Q: The target is the ATP synthase epsilon chain from unclassified Hyphomicrobiales: MATFQFELVSPDQLLYSAEVESVVVPGTEGEFTVLPNHAAVVTSLRNGGVILVNGAESSKEFAVFGGIAEVTNSSLTILAERTTPLKDVTTEVLDKDILTAQTYLEAARNEDEKRVLSEKIAQLEEFRHVVASRHAS

The starting antibody Fv is: VH: EVQLVQSGAEVKKPGSSVKVSCKASGYFAFMLSIHWVRQAPGQGLEWIGEIDLEKGVTKYNQKFKDRATLTVDKSTSTAYMELSSLRSEDTAVYYCARTFLSFSNVGFDVWGQGTLVTVSS VL: DIQMTQSPSSVSASVGDRVTITCKASQSISDYLAWYQQKPGKSPKLLIYKASNLASGVPSRFSDSGSGTDFTLTISSLQPEDFATYFCQQTYSDLATFGGGTKVEIK

Computed backbone of the complex, before any changes:
């Protein structure tokens, strides 16, 4: 199958770089699939979207929170503000972590600890929503 | 569900360096930090430093600052601890560990299996 | 650095005994103390965090009392699986420091 160059970049590091067969991009105007020879486009990414990368031998999924995608006829570059691989992540694991974090929040003794834990819980809940929305068959 | 898997045992000569790996799996949150702790034979635990896997920000115990280097490969979720200018007193089991959501007030709830580093002539 | 002084260094006890282990900090650490169990050839296991909170899956026979500088781990009725070395750790400062350990031997 024909391929194109895909790169996923965070502010401090190149996270993924390969020749791939397709990438499903969670654009703010709607999800679309990039194939070889796709028309050029620059779009922003939906907050809490899923990037699905299909290579010759495997697929990978990444959650993304902020960023842009730049498509050319031979390449795709995603500049992500925050992204993480979704391998081995389930809603069950995240629910356990959310409950544990809530227990720590109830034990917190000062407002700085409460604020930090509340922010982490909100991030976990947002991430849980992303994981739940991808429904594996 | 988070697992930390370390590289295998090492035998080193004095003056050389060792690089121990710690691969995180199961859950890789934005806030994951990996700590390094060592235990010499028959001794207690000694903290070396920590590294934030998302941003690569490091903190070091001043005792190790000039000899220890913590790095991360974010694409493989792997942290590394390199210790240089090895001496016999560096013989120890080296552990990686994490605190829940990098919240240090709650101790280390997940530990790697440990890596024995032996420094001998 | 916050020094953690742990005693005794070892204790021999029988199944069913009450065992106490003390940990003293060189300065107040409020309730930011953790306890670990370590069995031979194994990694440490978190037992207690923030002085009074049992980690997940830890039996209720383990408890802590104290705050500030003086802390005590109590095993209310020693079981055969409690043969191990126990460490305290202050979690007050970024520089983690540990007690020297207490080896609990089952007769």
């Amino acid at each position: 199958m024909a391929t194109f160059q895909f790169e996923l970049v965070s502010p401090d590091q190149l996270l993924y770089s390969a020749e791939v067969e397709s990438v499903v991009v969670p654009g703010t105007e709607g999800e679309f699939t990039v194939l070889p020879n796709h028309a050029a486009v620059v779009t922003s990414l939906r907050n809490g979207g899923v990037i699905l990368v299909n290579g010759a031998e495997s697929s990978k999924e990444f959650a993304v929170f902020g960023g842009i995608a730049e498509v050319t006829n031979s390449s795709l570059t995603i500049l992500a503000e925050r992204t993480t691989p979704l391998k081995d992540v389930t809603t069950e694991v995240l629910d356990k972590d959310i409950l544990t974090a809530q227990t720590y929040l109830e034990a917190a003794r000062n407002e700085d600890e409460k604020r930090v834990l509340s922010e982490k819980i909100a991030q976990l809940e947002e991430f849980r929503h992303v994981v739940a929305s991808r429904h594996a068959s | 569900e988070v697992q930390l898997v370390q590289s295998g045992a090492e035998v080193k000569k004095p003056g050389s360096s060792v690089k121990v790996s710690c691969k995180a799996s199961g859950y890789f949150a934005f806030m994951l930090s990996i700590h390094w702790v060592r235990q010499a034979p028959g001794q207690g635990l000694e903290w070396i430093g920590e590294i934030d896997l998302e941003k690569g920000v490091t903190k070091y115990n001043q005792k190790f600052k000039d000899r220890a280097t913590l790095t991360v490969d974010k694409s493989t979720s792997t942290a590394y601890m390199e210790l240089s200018s090895l001496r016999s007193e560096d013989t120890a089991v080296y552990y990686c560990a994490r605190t829940f959501l990098s919240f240090s007030n709650v101790g280390f709830d997940v530990w790697g299996q440990g890596t024995l580093v032996t420094v001998s002539s | 650095d916050i020094q953690m002084t742990q005693s005794p260094s070892s204790v021999s006890a029988s199944v069913g005994d009450r065992v106490t282990i003390t940990c003293k900090a060189s300065q107040s650490i409020s309730d930011y103390l953790a306890w670990y169990q370590q069995k031979p050839g194994k990694s440490p296991k978190l037992l207690i965090y923030k002085a009074s909170n049992l980690a997940s899956g830890v039996p209720s026979r383990f408890s802590d009392s104290g705050s500030g500088t003086d802390f005590t781990l109590t095993i209310s009725s020693l079981q055969p699986e409690d043969f191990a070395t126990y460490f305290c750790q202050q979690t007050y400062s970024d520089l983690a420091t540990f007690g020297g350990g207490t080896k609990v031997e089952i007769k």

A: Every structure and binding outcome here is computed rather than measured.

Q: With sequential numbering, H: and L: marking the binder's heavy and light chains, and target residues unprefixed, does swapping H:glycine 26 to leucine improve, impair or maintain binding?

A: It likely maintains it. H:Gly26 grazes Asp88, and leucine only brushes Val93, so the added bulk seems to find little use. The parent sequence, meaning the best so far, stays.

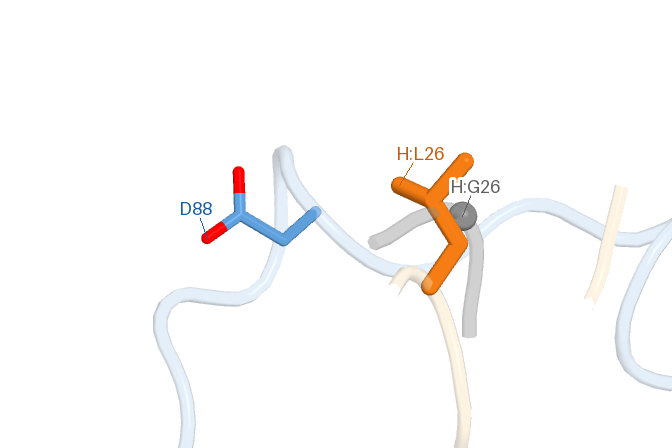
H:glycine 26 to leucine beside Asp88, with the old residue gray, the new one orange and the target blue. The close-ups each come from a single predicted structure, whose polar contacts are dashed; a bond that most other predictions lack is treated as absent in the text.

Q: Does H:leucine 32 to phenylalanine cost any binding?

A: No, it gains predicted binding. Leucine has no stable contact from this spot in the first heavy-chain loop, whereas the ring rests against Asp97. H:Thr99 also meets Tyr104 and H:Phe100 meets Leu124, so the benefit may be indirect. This mutant becomes the parent sequence.

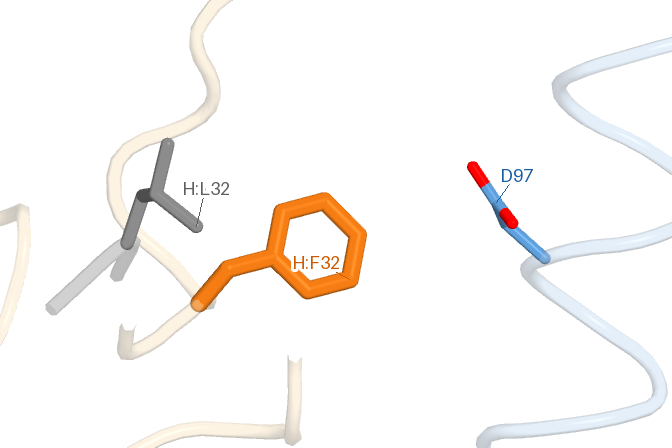
H:leucine 32 to phenylalanine, with target Asp97.

Q: Does H:tyrosine 27 to leucine loosen the hold on the target?

A: No, the modelled hold is about the same. Tyrosine lies against Val89, Val93, Leu94 and Phe127 and hydrogen-bonds to Asp97. Leucine settles against Phe65, Thr84 and Val89, perhaps trading one greasy patch for another. The swap is not kept.

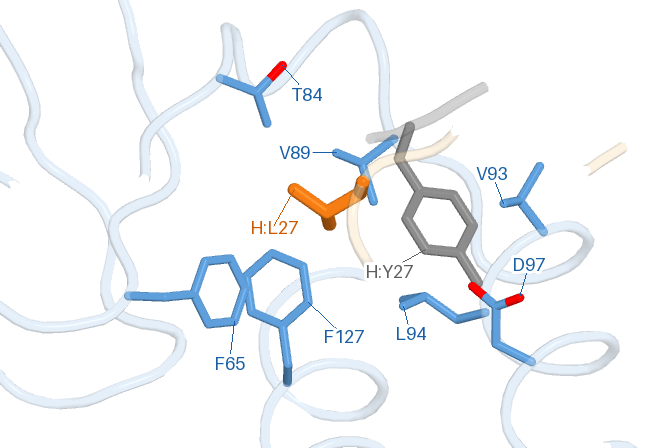
H:tyrosine 27 to leucine, with target Phe65, Thr84, Val89, Val93, Leu94, Asp97 and Phe127.

Q: Is complex formation favoured or disfavoured by H:glycine 26 to histidine?

A: Neither, in the prediction. Glycine only skims the loop from Lys87 to Val89, while histidine touches Val93 and hydrogen-bonds to Asp97. The framework residue H:Lys74 loses contacts with Asp12, Gln13 and Leu15, possibly offsetting that. Glycine stays.

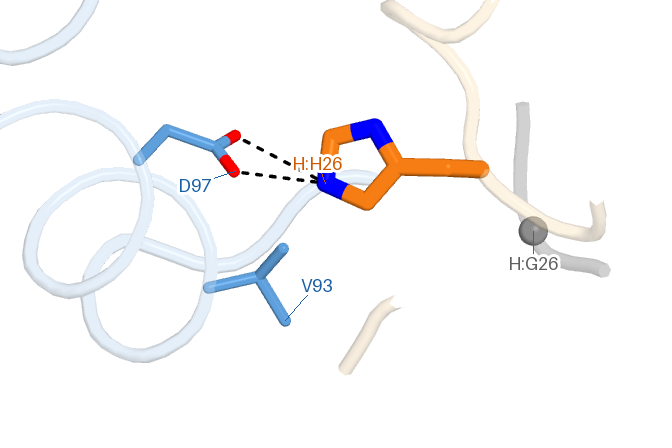
H:glycine 26 to histidine, with target Val93 and Asp97 and the old binder laid onto the new pose.

Q: So if I introduce H:phenylalanine 32 to arginine, does binding go down?

A: No, it is predicted to hold steady. The ring's contact with Asp97 disappears, and arginine finds no lasting partner despite its opposite charge. That contact alone therefore cannot explain phenylalanine's advantage over leucine. The parent sequence keeps H:Phe32.

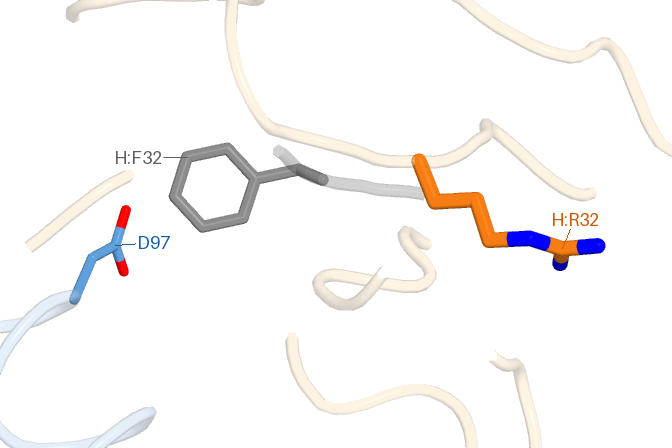
H:phenylalanine 32 to arginine, with target Asp97.

Q: Does the L:serine 93 to tyrosine mutant show enhanced affinity over the parent sequence?

A: No, predicted affinity is comparable. Both residues merely brush Arg109 from the third light-chain loop, suggesting an edge position where a ring adds little. Serine stays.

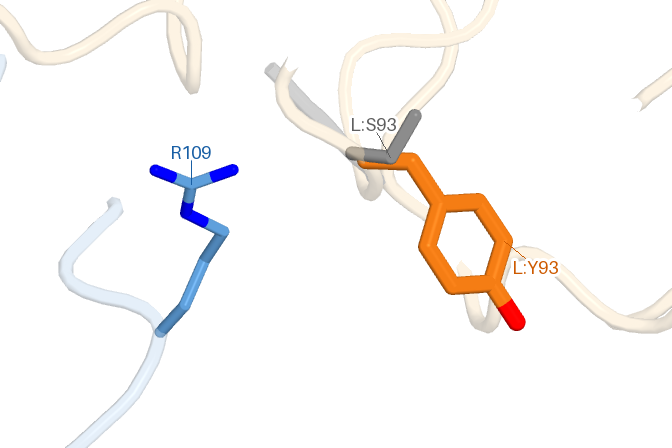
L:serine 93 to tyrosine, with target Arg109 and the old binder laid onto the new pose.

Q: Would H:phenylalanine 100 to serine improve, impair or maintain binding?

A: It likely impairs it severely. From the third heavy-chain loop, phenylalanine nestles among the helical residues Thr100, Ala101, Tyr104 and Leu124. The mutant cannot be placed reliably on the target, so its contacts are unknown, but a small polar side chain presumably cannot fill that largely hydrophobic space. Phenylalanine stays.

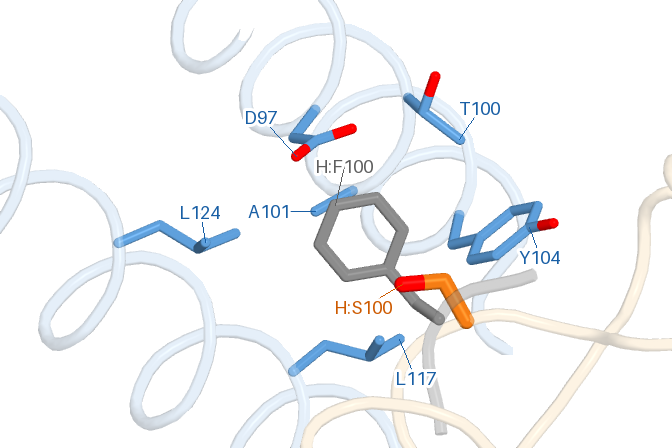
H:phenylalanine 100 to serine, with target Asp97, Thr100, Ala101, Tyr104, Leu117 and Leu124.

Q: Does H:tyrosine 27 to serine cost anything?

A: No, computed binding holds. Tyrosine's hydrophobic contacts and its bond to Asp97 give way to a backbone hydrogen bond with Thr84. Since leucine and serine are both tolerated, the ring appears dispensable, however well connected it looks. The parent sequence is unchanged.

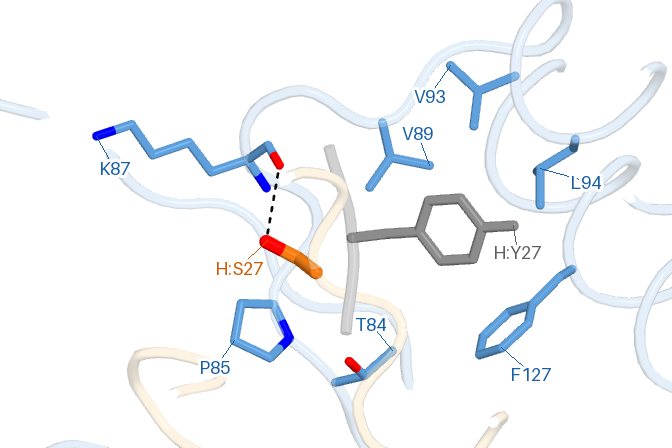
H:tyrosine 27 to serine, with target residues including Thr84, Val89, Val93, Leu94 and Phe127.

Q: Does H:aspartate 109 to asparagine reduce the binder's hold?

A: No, the expected hold is much the same. Aspartate sits at the fringe of Thr100 and Tyr104, and asparagine makes no consistent contact, so the charge seems to matter little here. Aspartate stays.

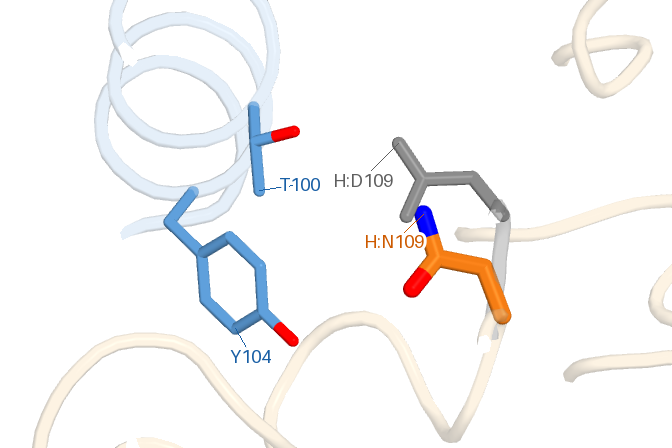
H:aspartate 109 to asparagine, with target Thr100 and Tyr104.

Q: Does H:arginine 98 to histidine favour or disfavour the complex?

A: It is predicted to disfavour it. Arginine, at the base of the third heavy-chain loop, forms a salt bridge with Asp97. Histidine, shorter and mostly neutral, has no stable contact, which plausibly explains the drop. H:Lys74 loses contacts too, but that also happens in tolerated mutants. Arginine stays.

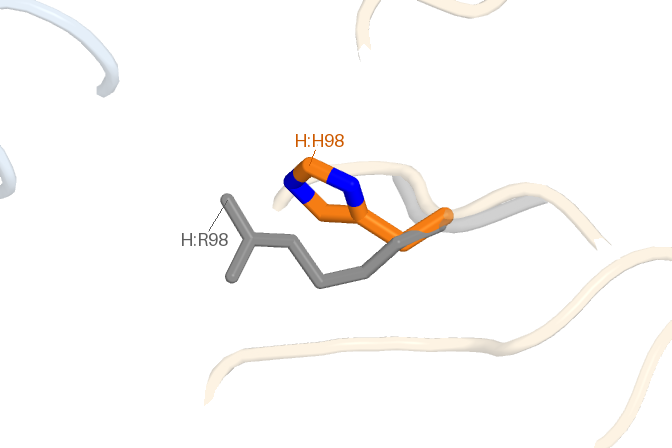
H:arginine 98 to histidine, with the old binder laid onto the new pose and no target residue close enough to draw.

Q: If I introduce H:asparagine 105 to histidine, does binding go down?

A: No, predicted binding goes up. Asparagine hydrogen-bonds to the backbone of Tyr104 and Ala107 and touches Ala107 and Arg109, while histidine only grazes Glu113. Those contacts do not explain the gain. It may arise elsewhere, as L:Asp31 forms a salt bridge with Arg109, H:Phe100 reaches Asp97 and H:Leu101 meets Leu117, although other contacts lapse. H:His105 joins H:Phe32 in the parent sequence.

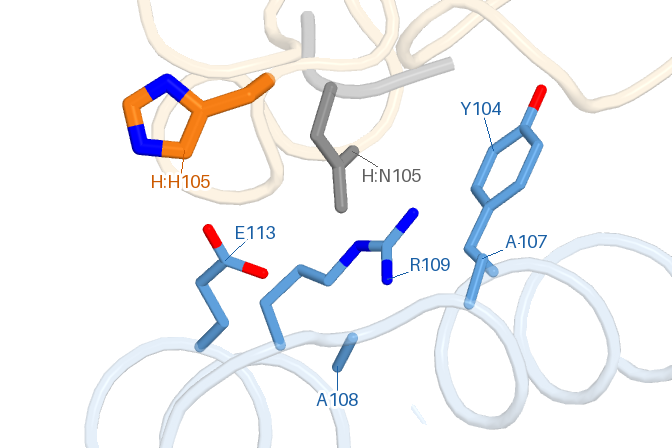
H:asparagine 105 to histidine, with target Tyr104, Ala107, Ala108, Arg109 and Glu113.

Q: Does the H:methionine 31 to leucine mutant have higher affinity than that parent sequence?

A: No, modelled affinity is comparable. Both side chains lean on Gln123 and Leu124, as suits hydrophobic residues of similar size. Methionine stays.

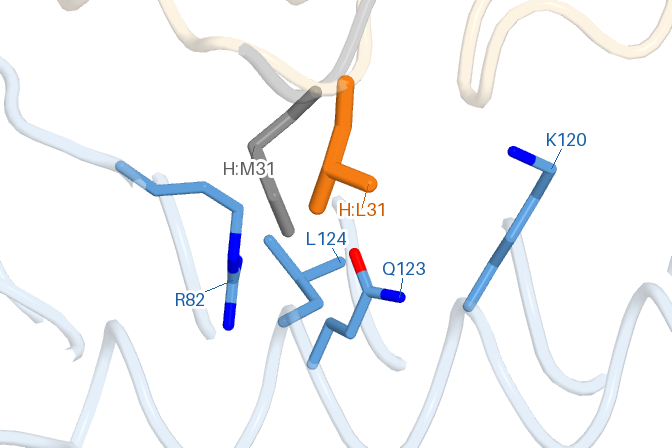
H:methionine 31 to leucine, with target Arg82, Lys120, Gln123 and Leu124.

Q: Should H:leucine 101 to alanine improve, impair or maintain binding?

A: It likely improves it. Leucine lies against Leu117 and Lys120, whereas alanine makes a backbone hydrogen bond to Lys120. H:Phe100 also gains contact with Lys120, H:Phe103 with Glu113 and H:Phe30 with Gln123. Leucine makes that backbone bond in the starting design, so the advantage may instead be room for nearby rings to settle. The swap is carried forward.

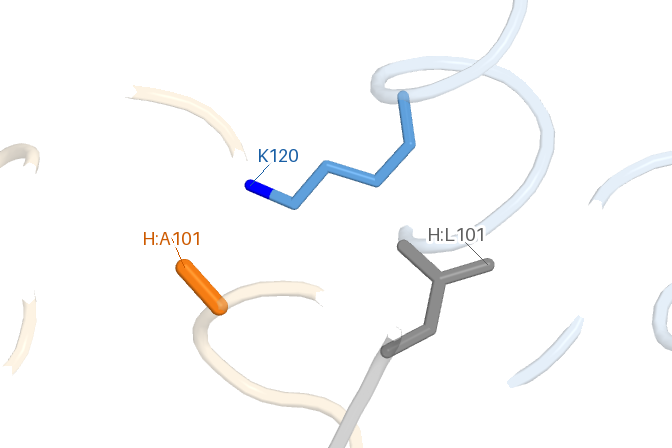
H:leucine 101 to alanine, with target Lys120 and the old binder laid onto the new pose.

Q: Is there a binding cost to H:valine 106 to tryptophan?

A: No, binding is expected to hold. Valine touches Tyr104, and tryptophan extends that reach to Ala107, Ala108 and Leu117. However, H:His105 loses contact with Glu113, and hydrogen bonds vanish from L:Tyr32 to Asn110 and from L:Lys50 to the Ala107 backbone. Gains and losses may cancel, and valine stays.

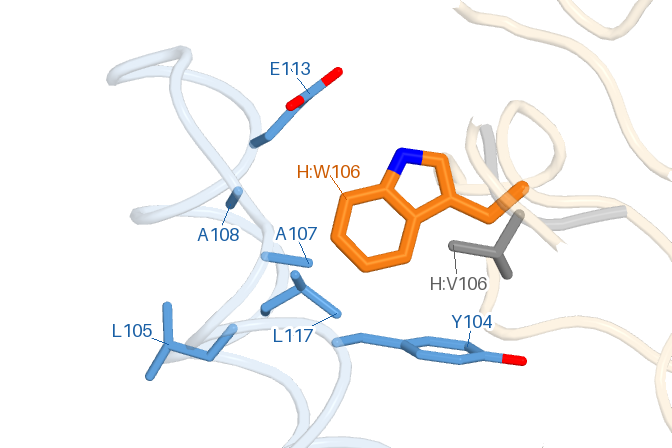
H:valine 106 to tryptophan, with target Tyr104, Leu105, Ala107, Ala108, Glu113 and Leu117.

Q: Does H:alanine 101 to proline weaken the hold?

A: Yes, the predicted hold is greatly reduced. Alanine has its backbone bond to Lys120, while the proline mutant yields no trustworthy arrangement on the target. Proline restricts the backbone and lacks an amide hydrogen, so it may distort the loop. Alanine stays.

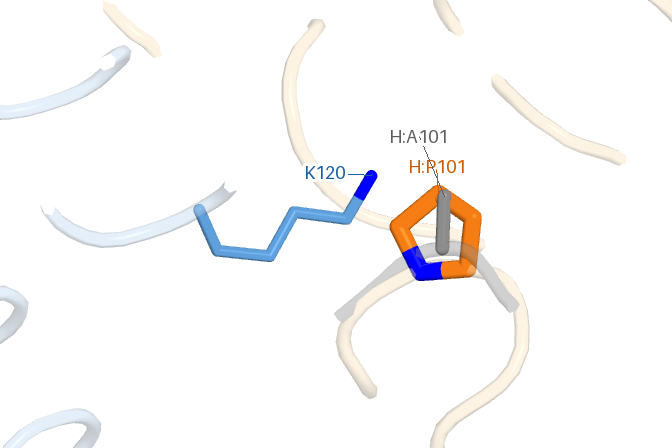
H:alanine 101 to proline, with target Lys120 and the mutant laid onto the earlier design's pose.

Q: Which design comes out best overall?

A: The one combining H:leucine 32 to phenylalanine, H:asparagine 105 to histidine and H:leucine 101 to alanine. It has a confidently modelled interface and is predicted to bind far better than the start.

Its sequence is: VH: EVQLVQSGAEVKKPGSSVKVSCKASGYFAFMFSIHWVRQAPGQGLEWIGEIDLEKGVTKYNQKFKDRATLTVDKSTSTAYMELSSLRSEDTAVYYCARTFASFSHVGFDVWGQGTLVTVSS VL: DIQMTQSPSSVSASVGDRVTITCKASQSISDYLAWYQQKPGKSPKLLIYKASNLASGVPSRFSDSGSGTDFTLTISSLQPEDFATYFCQQTYSDLATFGGGTKVEIK

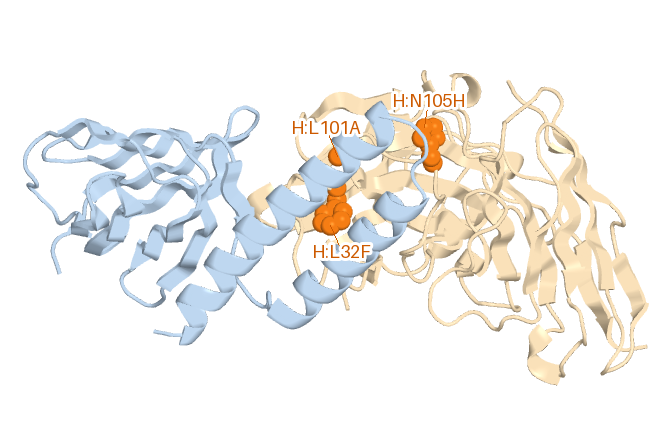
The whole final complex, with the target pale blue, the binder pale orange and side chains that differ from the start as orange spheres.

Q: What does this target want from a binder?

A: The predictions favour a third heavy-chain loop fitted to the target's helices: a large hydrophobic ring at H:100 against Ala101, Tyr104 and Leu124, arginine at H:98 pairing with Asp97, and a small alanine at H:101 beside Lys120. They also prefer histidine to asparagine at H:105 and phenylalanine to leucine at H:32, where arginine does about as well, though neither preference has a clear explanation in direct contacts.

Around that core, H:Met31 and H:Val106 offer hydrophobic surfaces to Leu124 and Tyr104, and tolerate leucine and tryptophan respectively. H:Phe30 lies against Phe65, H:Phe103 covers Val116 and Leu117, and salt bridges join H:Glu54 to Lys120 and L:Lys50 to Glu113, although no swap tests these.

The predictions argue against serine at H:100, proline at H:101 and giving up the salt bridge at H:98. Extra bulk at H:26, H:106 or L:93 brings no predicted gain, even where it adds contacts.